# Shaping a nanobody against a periplasmic heavy metal sensor

The target is a periplasmic heavy metal sensor from Cytophagia, or possibly one domain of it. Its binding site is mostly helical, rich in methionine and arginine, and bordered by a loop carrying a phenylalanine.

Target sequence: MKKLIALCAMMAMFLGLSTKATAQDFDPQAMVQRQLDRISTELSLNKDQVKKLEPIITARMQKMMEFRQAGMEREQMMAEMKKINDSQLESLKAILTPEQLEKYKTMQSQMRQGGPRN

Starting nanobody: EVQLVESGGGLVQPGGSLTLSCAASGFTISNWIMAWYRQAPGKKRELVAGVYTDGSTVYMDSVKGRFTISRDNAKNSVYLQMNSLRAEDTAVYYCAAINPFYGTPEFAYWGQGTLVTVSS

Predicted starting complex, target first:
Amino acid sequence: MKKLIALCAMMAMFLGLSTKATAQDFDPQAMVQRQLDRISTELSLNKDQVKKLEPIITARMQKMMEFRQAGMEREQMMAEMKKINDSQLESLKAILTPEQLEKYKTMQSQMRQGGPRN
Amino acid sequence: EVQLVESGGGLVQPGGSLTLSCAASGFTISNWIMAWYRQAPGKKRELVAGVYTDGSTVYMDSVKGRFTISRDNAKNSVYLQMNSLRAEDTAVYYCAAINPFYGTPEFAYWGQGTLVTVSS
Repeated sequence: MKKLIALCAMMAMFLGLSTKATAQDFDPQAMVQRQLDRISTELSLNKDQVKKLEPIITARMQKMMEFRQAGMEREQMMAEMKKINDSQLESLKAILTPEQLEKYKTMQSQMRQGGPRN
Repeated sequence: EVQLVESGGGLVQPGGSLTLSCAASGFTISNWIMAWYRQAPGKKRELVAGVYTDGSTVYMDSVKGRFTISRDNAKNSVYLQMNSLRAEDTAVYYCAAINPFYGTPEFAYWGQGTLVTVSS
């Protein structure tokens, strides 16, 4: 009885937290899938590449949600996300061709600068 | 210069309708998630509706069936049709262009907002 009550409390806490975060913003899981679909289309990925890329995109989204839940300010969040993106570069090199990787980097940076320039 | 300019706000009675418009300049919206947020007095800004690059849409529960978001990439504009308005819809409505790679408002361009007041 005590073990079942504790499990239900943890499940309710996760459901409550997930529901509130999802209700205030775009659904994180739906965003992961849309990012994968866009990347797959733009880079002409095969199914194996998509499968290998999915955990990388998922981990990035999970980190972003953790920072938001912690109340991280926009500037700090941008810096932390850059570190995460840089740390994933070696894994991306193992999945993507050099041409695909350059397109990926361009997609990733494009919106901050209004264009491809630095 | 990137700009988002909202228009169409105003005073409307309960049950009434309004159409909000957001015109973008300095960039092409076709590659951006476009969204409407609102902020009521004393409350935090919340997502009202979003339209993805592929045209699919999402809505907060309280506006489903009453509000419709649409995008017109050719006119570089996004719209919010608001029907069956209620007092609780009173807020400043903001247009946002959200980076599709991150999908969060921290990576967005914002308009200055347009006031919608629903009052009898």

All structures and binding effects described here are predicted by computation, and none is an experimental observation. Residues are numbered sequentially along each chain, without an antibody numbering scheme.

At the start, the nanobody's first binding loop, CDR1, reaches target Arg38, while CDR2 meets target Arg34 and CDR3 spreads over several methionines. Binder Ile33, Ala35, Leu47, Tyr52, Val58 and Ile98 surround target Phe26. Each mutant is made from, and compared with, the best design so far, called the template.

## CDR2 and CDR3 around target Phe26, Arg34 and Arg68

Carrying tyrosine 52 to alanine, valine 58 to tyrosine and glycine 103 to arginine, the modelled complex appears far less stable than the template's. Originally, binder Tyr52 lies against target Phe26, Met31 and Arg34, Val58 touches Phe26, and Gly103 just grazes Phe26 and Met31. The mutant cannot be placed reliably on the target. It removes one large side chain and adds two nearby, but no single swap can be blamed.

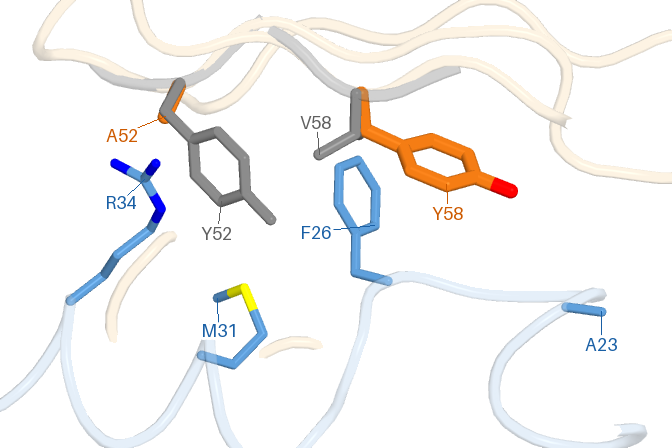
Valine 58 to tyrosine and tyrosine 52 to alanine, overlaid on the template's pose, with old side chains gray, new ones orange, and target Phe26, Met31 and Arg34 blue. Dashes in these pictures mark polar contacts in a single prediction; the text follows the consensus of the predictions, so the two can differ.

Binding is next evaluated for glycine 103 to leucine, which is predicted to hurt it severely. No convincing bound arrangement emerges. Glycine needs little room and adopts backbone angles that other residues resist, so leucine may crowd target Phe26 and Met31 or distort CDR3.

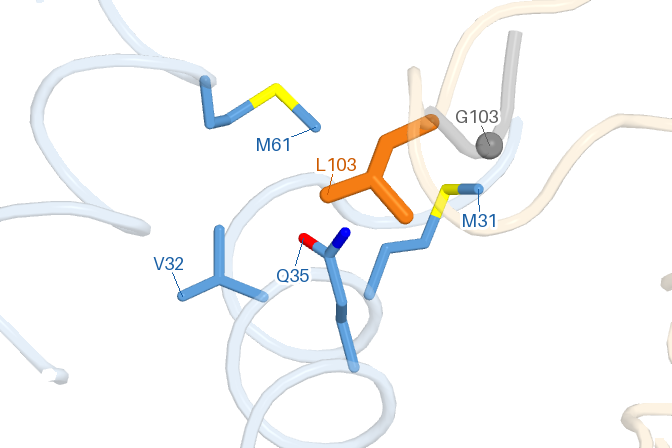
Glycine 103 to leucine, with target Met31, Val32, Gln35 and Met61.

The binder bearing tyrosine 52 to glutamine, threonine 104 to tyrosine and glutamate 106 to leucine is predicted to underperform the template by a wide margin. In the template, binder Thr104 rests on target Met64, and Glu106 forms a salt bridge with target Arg68. The mutant gives up that negative charge and the ring at 52, and adds bulk at 104. Any of these could matter, and its position on the target is uncertain.

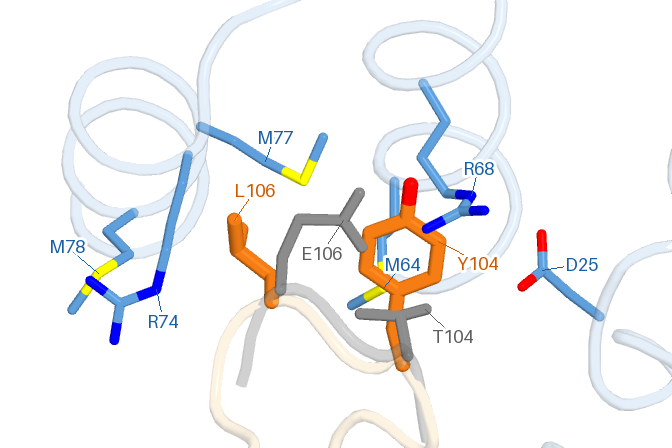
Glutamate 106 to leucine and threonine 104 to tyrosine, overlaid on the template's pose beside target Met64, Arg68, Arg74 and Met77.

If we introduce aspartate 54 to glutamate, predicted binding holds about steady. Both acids form a salt bridge with target Arg34, whose flexible side chain presumably accommodates the extra methylene group. The template keeps its aspartate.

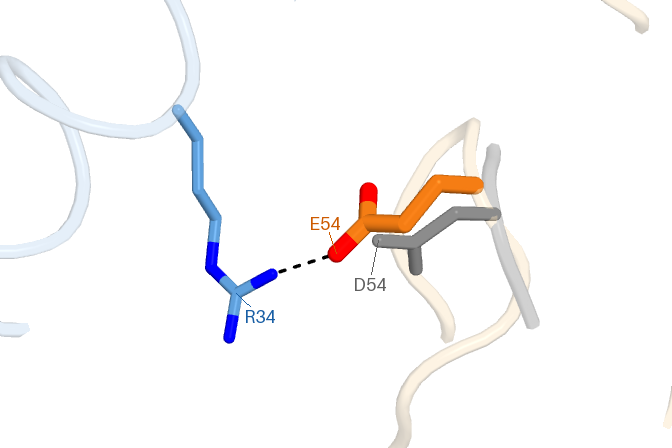
Aspartate 54 to glutamate, with target Arg34.

Following glycine 50 to isoleucine, the target is expected to be bound far worse than by the template. Binder Gly50 makes only glancing contact with target Phe26, and the mutant has no dependable placement. The absence of a side chain probably leaves room for the phenyl ring, room that isoleucine would occupy.

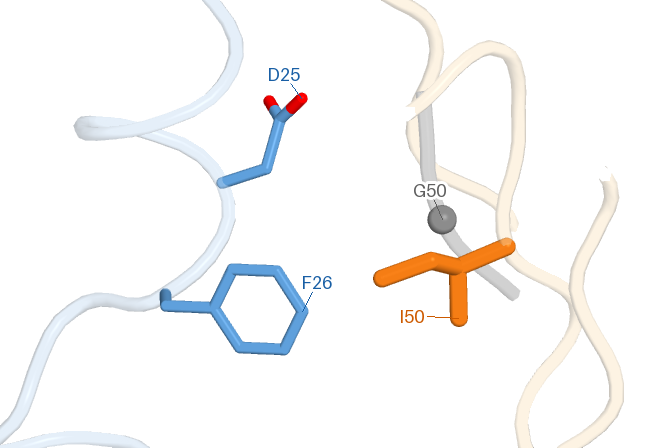
Glycine 50 to isoleucine, with target Asp25 and Phe26.

With threonine 104 to glutamate, the computed affinity falls sharply. The small, neutral threonine sits against target Met64. An acid might seem a good partner for nearby target Arg68, yet no trustworthy complex results. A longer, charged side chain may be costly to bury beside methionine.

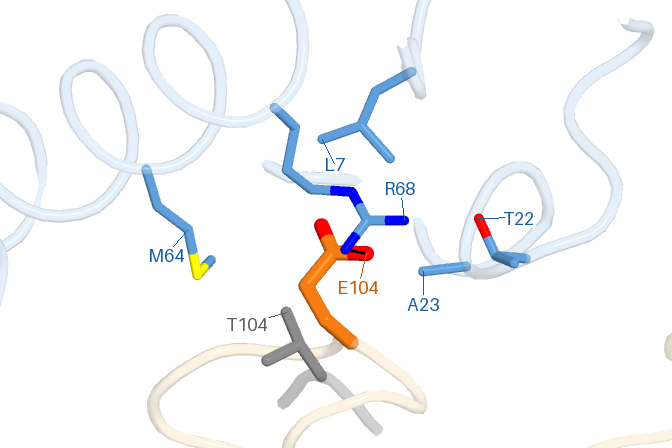
Threonine 104 to glutamate, with target Thr22, Ala23, Met64 and Arg68.

## The loops near target Arg38 and Met111

Carrying tryptophan 32 to phenylalanine, the modelled complex appears less stable than the template's. Binder Trp32 has no persistent target contact in this template, and the mutant's placement is unclear, so contacts do not explain the loss. The larger ring may support the shape of the loops.

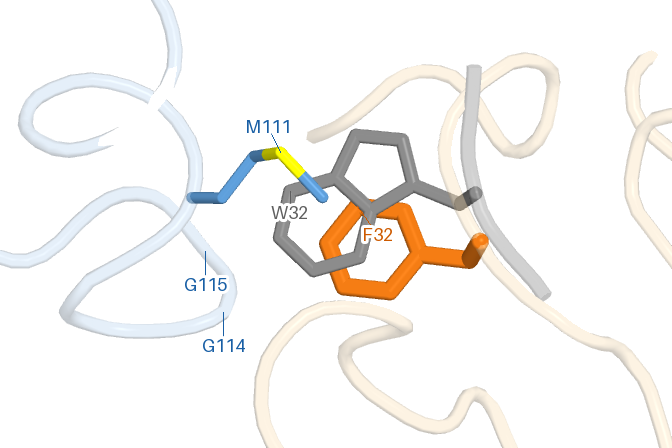
Tryptophan 32 to phenylalanine, with target Met111, Gly114 and Gly115.

Binding is evaluated for proline 100 to serine, which neither helps nor hurts appreciably in the prediction. Proline lies against target Arg38 and Met111, whereas serine hydrogen-bonds to Arg38. Other hydrogen bonds appear, including one from the backbone of binder Tyr102 to target Gln35. Polar gains seem to offset lost packing, and the starting design remains the template.

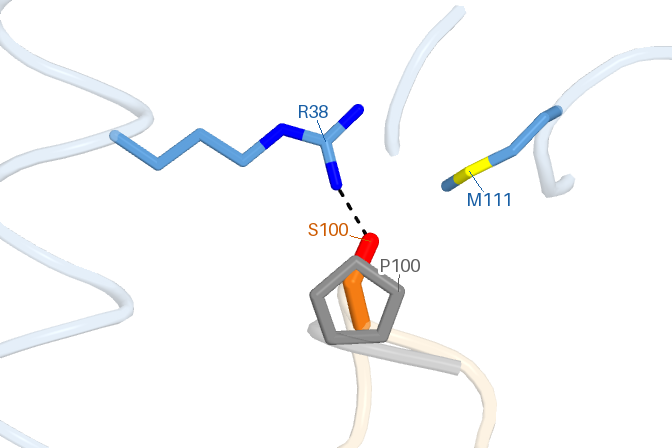
Proline 100 to serine, with target Arg38 and Met111.

The binder bearing asparagine 31 to tyrosine, aspartate 54 to glutamate and asparagine 99 to serine is predicted to outperform the template. Binder Asn31 offers only a backbone hydrogen bond to target Arg38. Tyrosine instead lies against target Met107, Gln110 and Met111 and hydrogen-bonds to Glu42, a mixed surface suited to a ring with a polar tip. At binder position 99, packing against Met111 gives way to a hydrogen bond with its backbone.

Binder Glu54 keeps the salt bridge to target Arg34, though it approaches the like charge of target Asp37. Binder Phe101 gains target Met81 while releasing Gln35 and Gln108. Since the swap at 54 is neutral alone, the benefit probably involves 31, 99 or both. All three swaps enter the template.

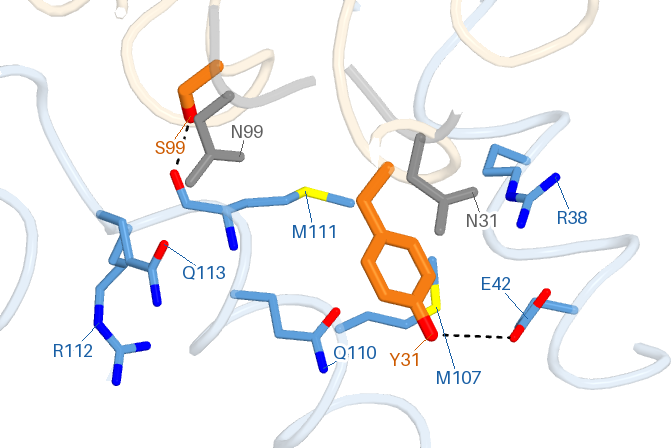
Asparagine 31 to tyrosine and asparagine 99 to serine, with target Arg38, Glu42, Met107, Gln110 and Met111.

## The flank of CDR2 and the span of CDR3

If we introduce valine 58 to lysine, phenylalanine 101 to tryptophan and threonine 104 to serine, we see looser predicted binding. Binder position 58 trades packing against target Phe26 for a hydrogen bond to the Asp25 backbone. The larger ring at 101 leaves target Met81 and Asn85 and meets target Gln35, Tyr104 and Gln108. Binder Thr104 now rests on target Arg68, whereas serine hydrogen-bonds to it and touches Met64. The whole binder shifts, and its Tyr52 loses target Ala30 and Met31. This mutant alone cannot separate the three effects.

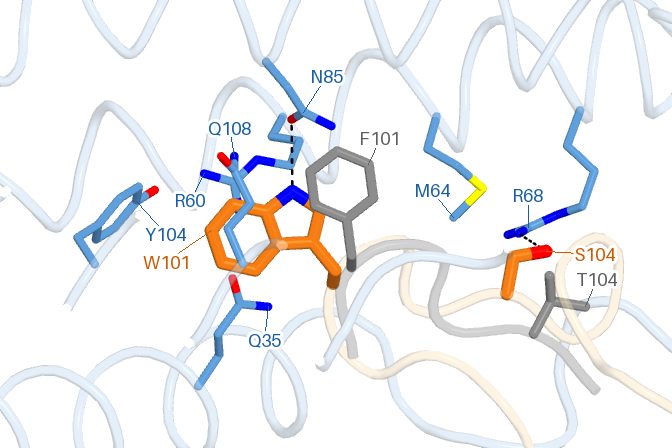
Phenylalanine 101 to tryptophan and threonine 104 to serine, with target Gln35, Arg60, Met64, Arg68, Tyr104 and Gln108.

Following valine 58 to lysine alone, the target is expected to be bound worse than by the template. Lysine still touches target Phe26 and adds the hydrogen bond to Asp25. Despite new contacts at binder Trp32 and Tyr109, Tyr52 again loses target Ala30 and Met31, and binder Ser56 no longer rests on Arg34. Compact valine seems to seat CDR2 better.

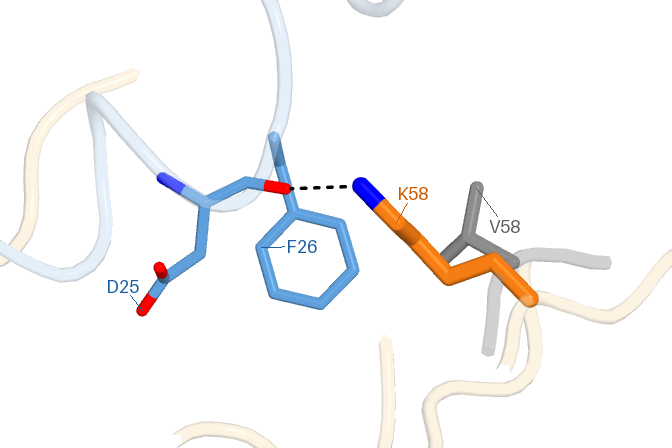
Valine 58 to lysine, with target Asp25 and Phe26.

With serine 99 to arginine, the computed affinity falls steeply. Serine hydrogen-bonds to the backbone of target Met111, while the mutant finds no reliable fit. A position that accepts asparagine and serine may lack room for arginine, or tolerate its charge poorly.

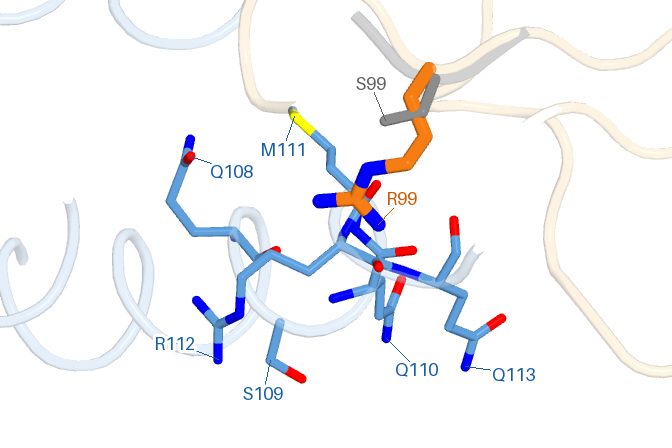
Serine 99 to arginine, overlaid on the template's pose beside target Gln108 through Gln113.

Carrying threonine 53 to serine, the modelled complex appears more stable than the template's. Threonine only brushes target Arg34 and Arg38, and serine only Arg38, so direct contacts explain little. Elsewhere, binder Tyr31 gains packing against target Glu42 and binder Ala35 against Phe26, while Ser56 loses its packing against Arg34. Removing a methyl group may let the neighbouring loops settle. Ser53 joins the template.

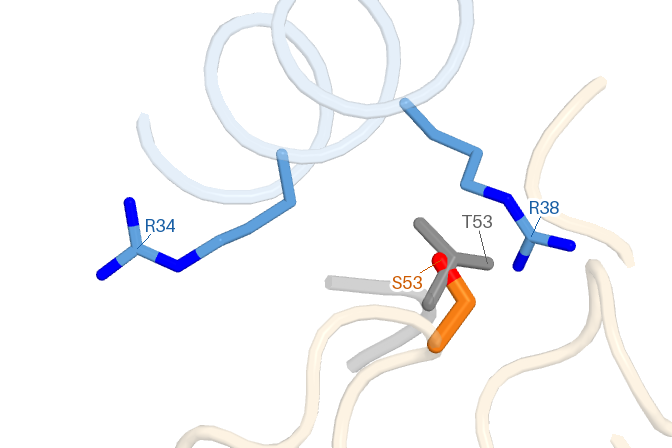
Threonine 53 to serine, with target Arg34 and Arg38.

Binding is evaluated for threonine 104 to serine alone, which is predicted to help. Both residues touch and hydrogen-bond to target Arg68. The new contacts lie elsewhere, in hydrogen bonds from binder Ser30 and the Ser53 backbone to target Arg38, which suggests an indirect effect. Ser104 is carried forward. Its earlier presence in an unfavorable triple mutant shows why a swap deserves a test of its own.

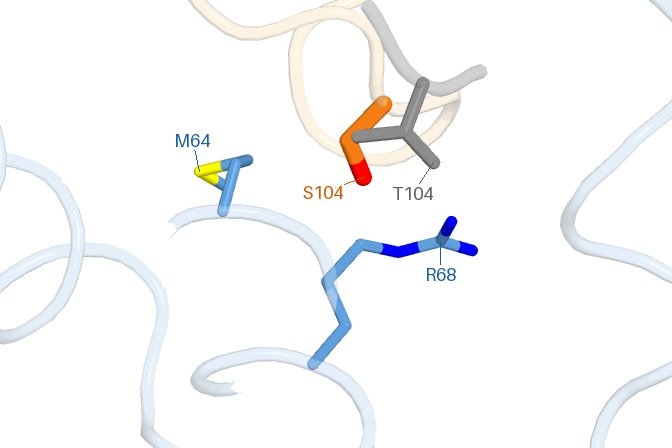
Threonine 104 to serine, with target Met64 and Arg68.

## Along the target helix from Met31 to Glu42

The binder bearing proline 100 to isoleucine is predicted to underperform the template badly. Isoleucine preserves the backbone hydrogen bond to target Gln35 and the contact with Met111, and adds packing against Gln35. However, the binder shifts: its Ser30 loses target Arg38, and its Tyr52 loses target Ala30 and Met31. Because serine is tolerated here in the starting design, branched bulk is a likelier cause than the loss of proline's rigidity.

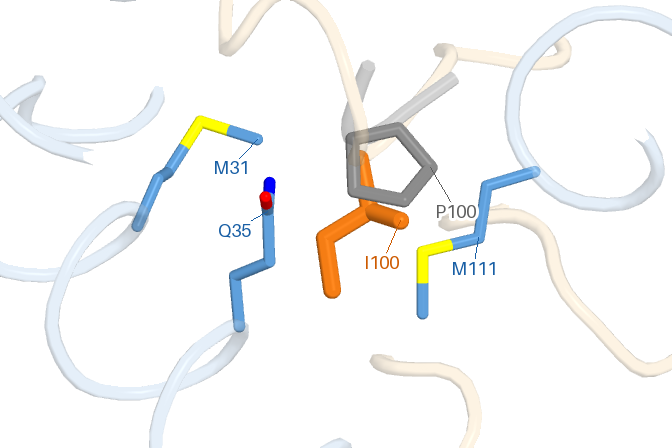
Proline 100 to isoleucine, with target Met31, Gln35 and Met111.

If we introduce isoleucine 33 to leucine, we see much looser predicted binding. Both isomers contact target Phe26 and Met31, but binder Ala35 loses Phe26, and binder Tyr31 loses both its hydrogen bond and its packing with target Glu42. Moving the branch point apparently disturbs the surrounding fit, even at equal size.

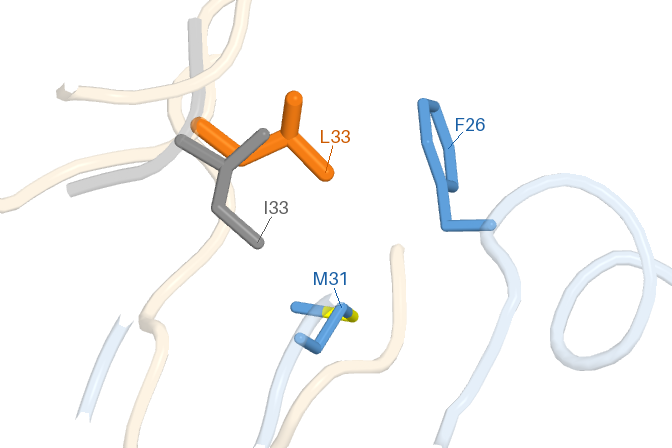
Isoleucine 33 to leucine, with target Phe26 and Met31.

Following tyrosine 31 to tryptophan, the target is expected to be bound far worse than by the template. Tryptophan keeps most of the packing, exchanging target Gln110 for Ile39, but forms no hydrogen bond to Glu42. The bond from binder Ser53 to target Arg38 also disappears. Binder Glu54 is no longer close to target Asp37, but this does not compensate. Tyrosine's hydroxyl and narrower ring probably suit this surface better.

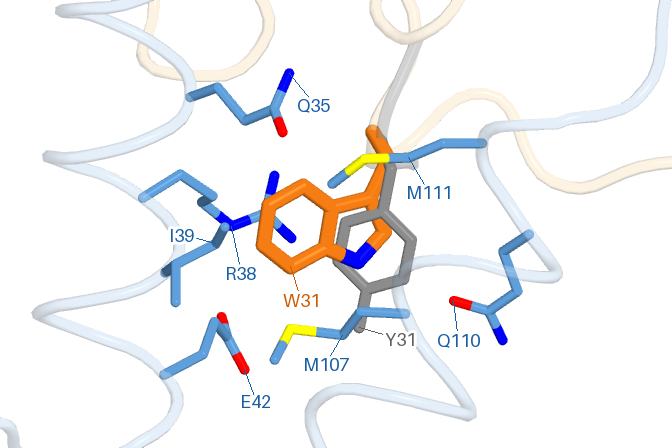
Tyrosine 31 to tryptophan, with target Arg38, Ile39, Glu42, Met107, Gln110 and Met111.

## The whole interface

The best design combines asparagine 31 to tyrosine, threonine 53 to serine, aspartate 54 to glutamate, asparagine 99 to serine and threonine 104 to serine. It is predicted to bind far better than the starting nanobody, and its interface is modelled with confidence.

Final nanobody: EVQLVESGGGLVQPGGSLTLSCAASGFTISYWIMAWYRQAPGKKRELVAGVYSEGSTVYMDSVKGRFTISRDNAKNSVYLQMNSLRAEDTAVYYCAAISPFYGSPEFAYWGQGTLVTVSS

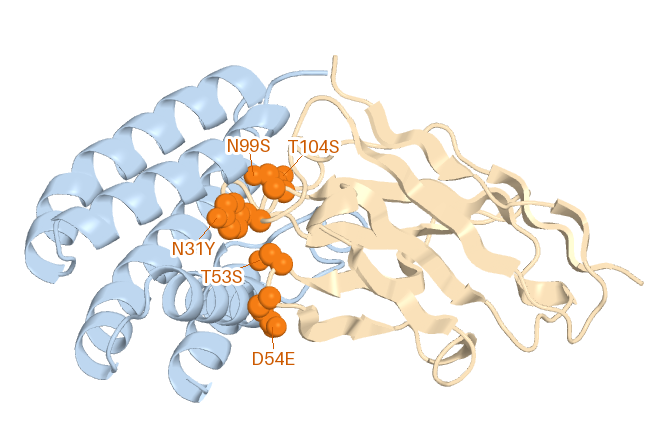
The final complex, with the target pale blue, the binder pale orange and side chains that differ from the start as orange spheres.

The predictions favor a closely fitted hydrophobic pocket for target Phe26, lined by binder Ile33, Tyr52 and Val58, with glycine retained at 50 and 103. They favor tyrosine at binder position 31 to span target Glu42 and the neighbouring methionines, with tryptophan beside it at 32. Either acid at 54 pairs with target Arg34. Small side chains suit binder positions 53, 99, 100 and 104, with serine preferred over threonine at 53 and 104. Binder Phe101, Tyr102 and Phe107 cover the methionine-rich helices, although none is tested alone.

The predictions disfavor added bulk at 50, 99, 100 and 103, lysine at 58 and glutamate at 104. They also caution against seemingly conservative swaps in CDR1, where tryptophan at 31, phenylalanine at 32 and leucine at 33 each weaken modelled binding.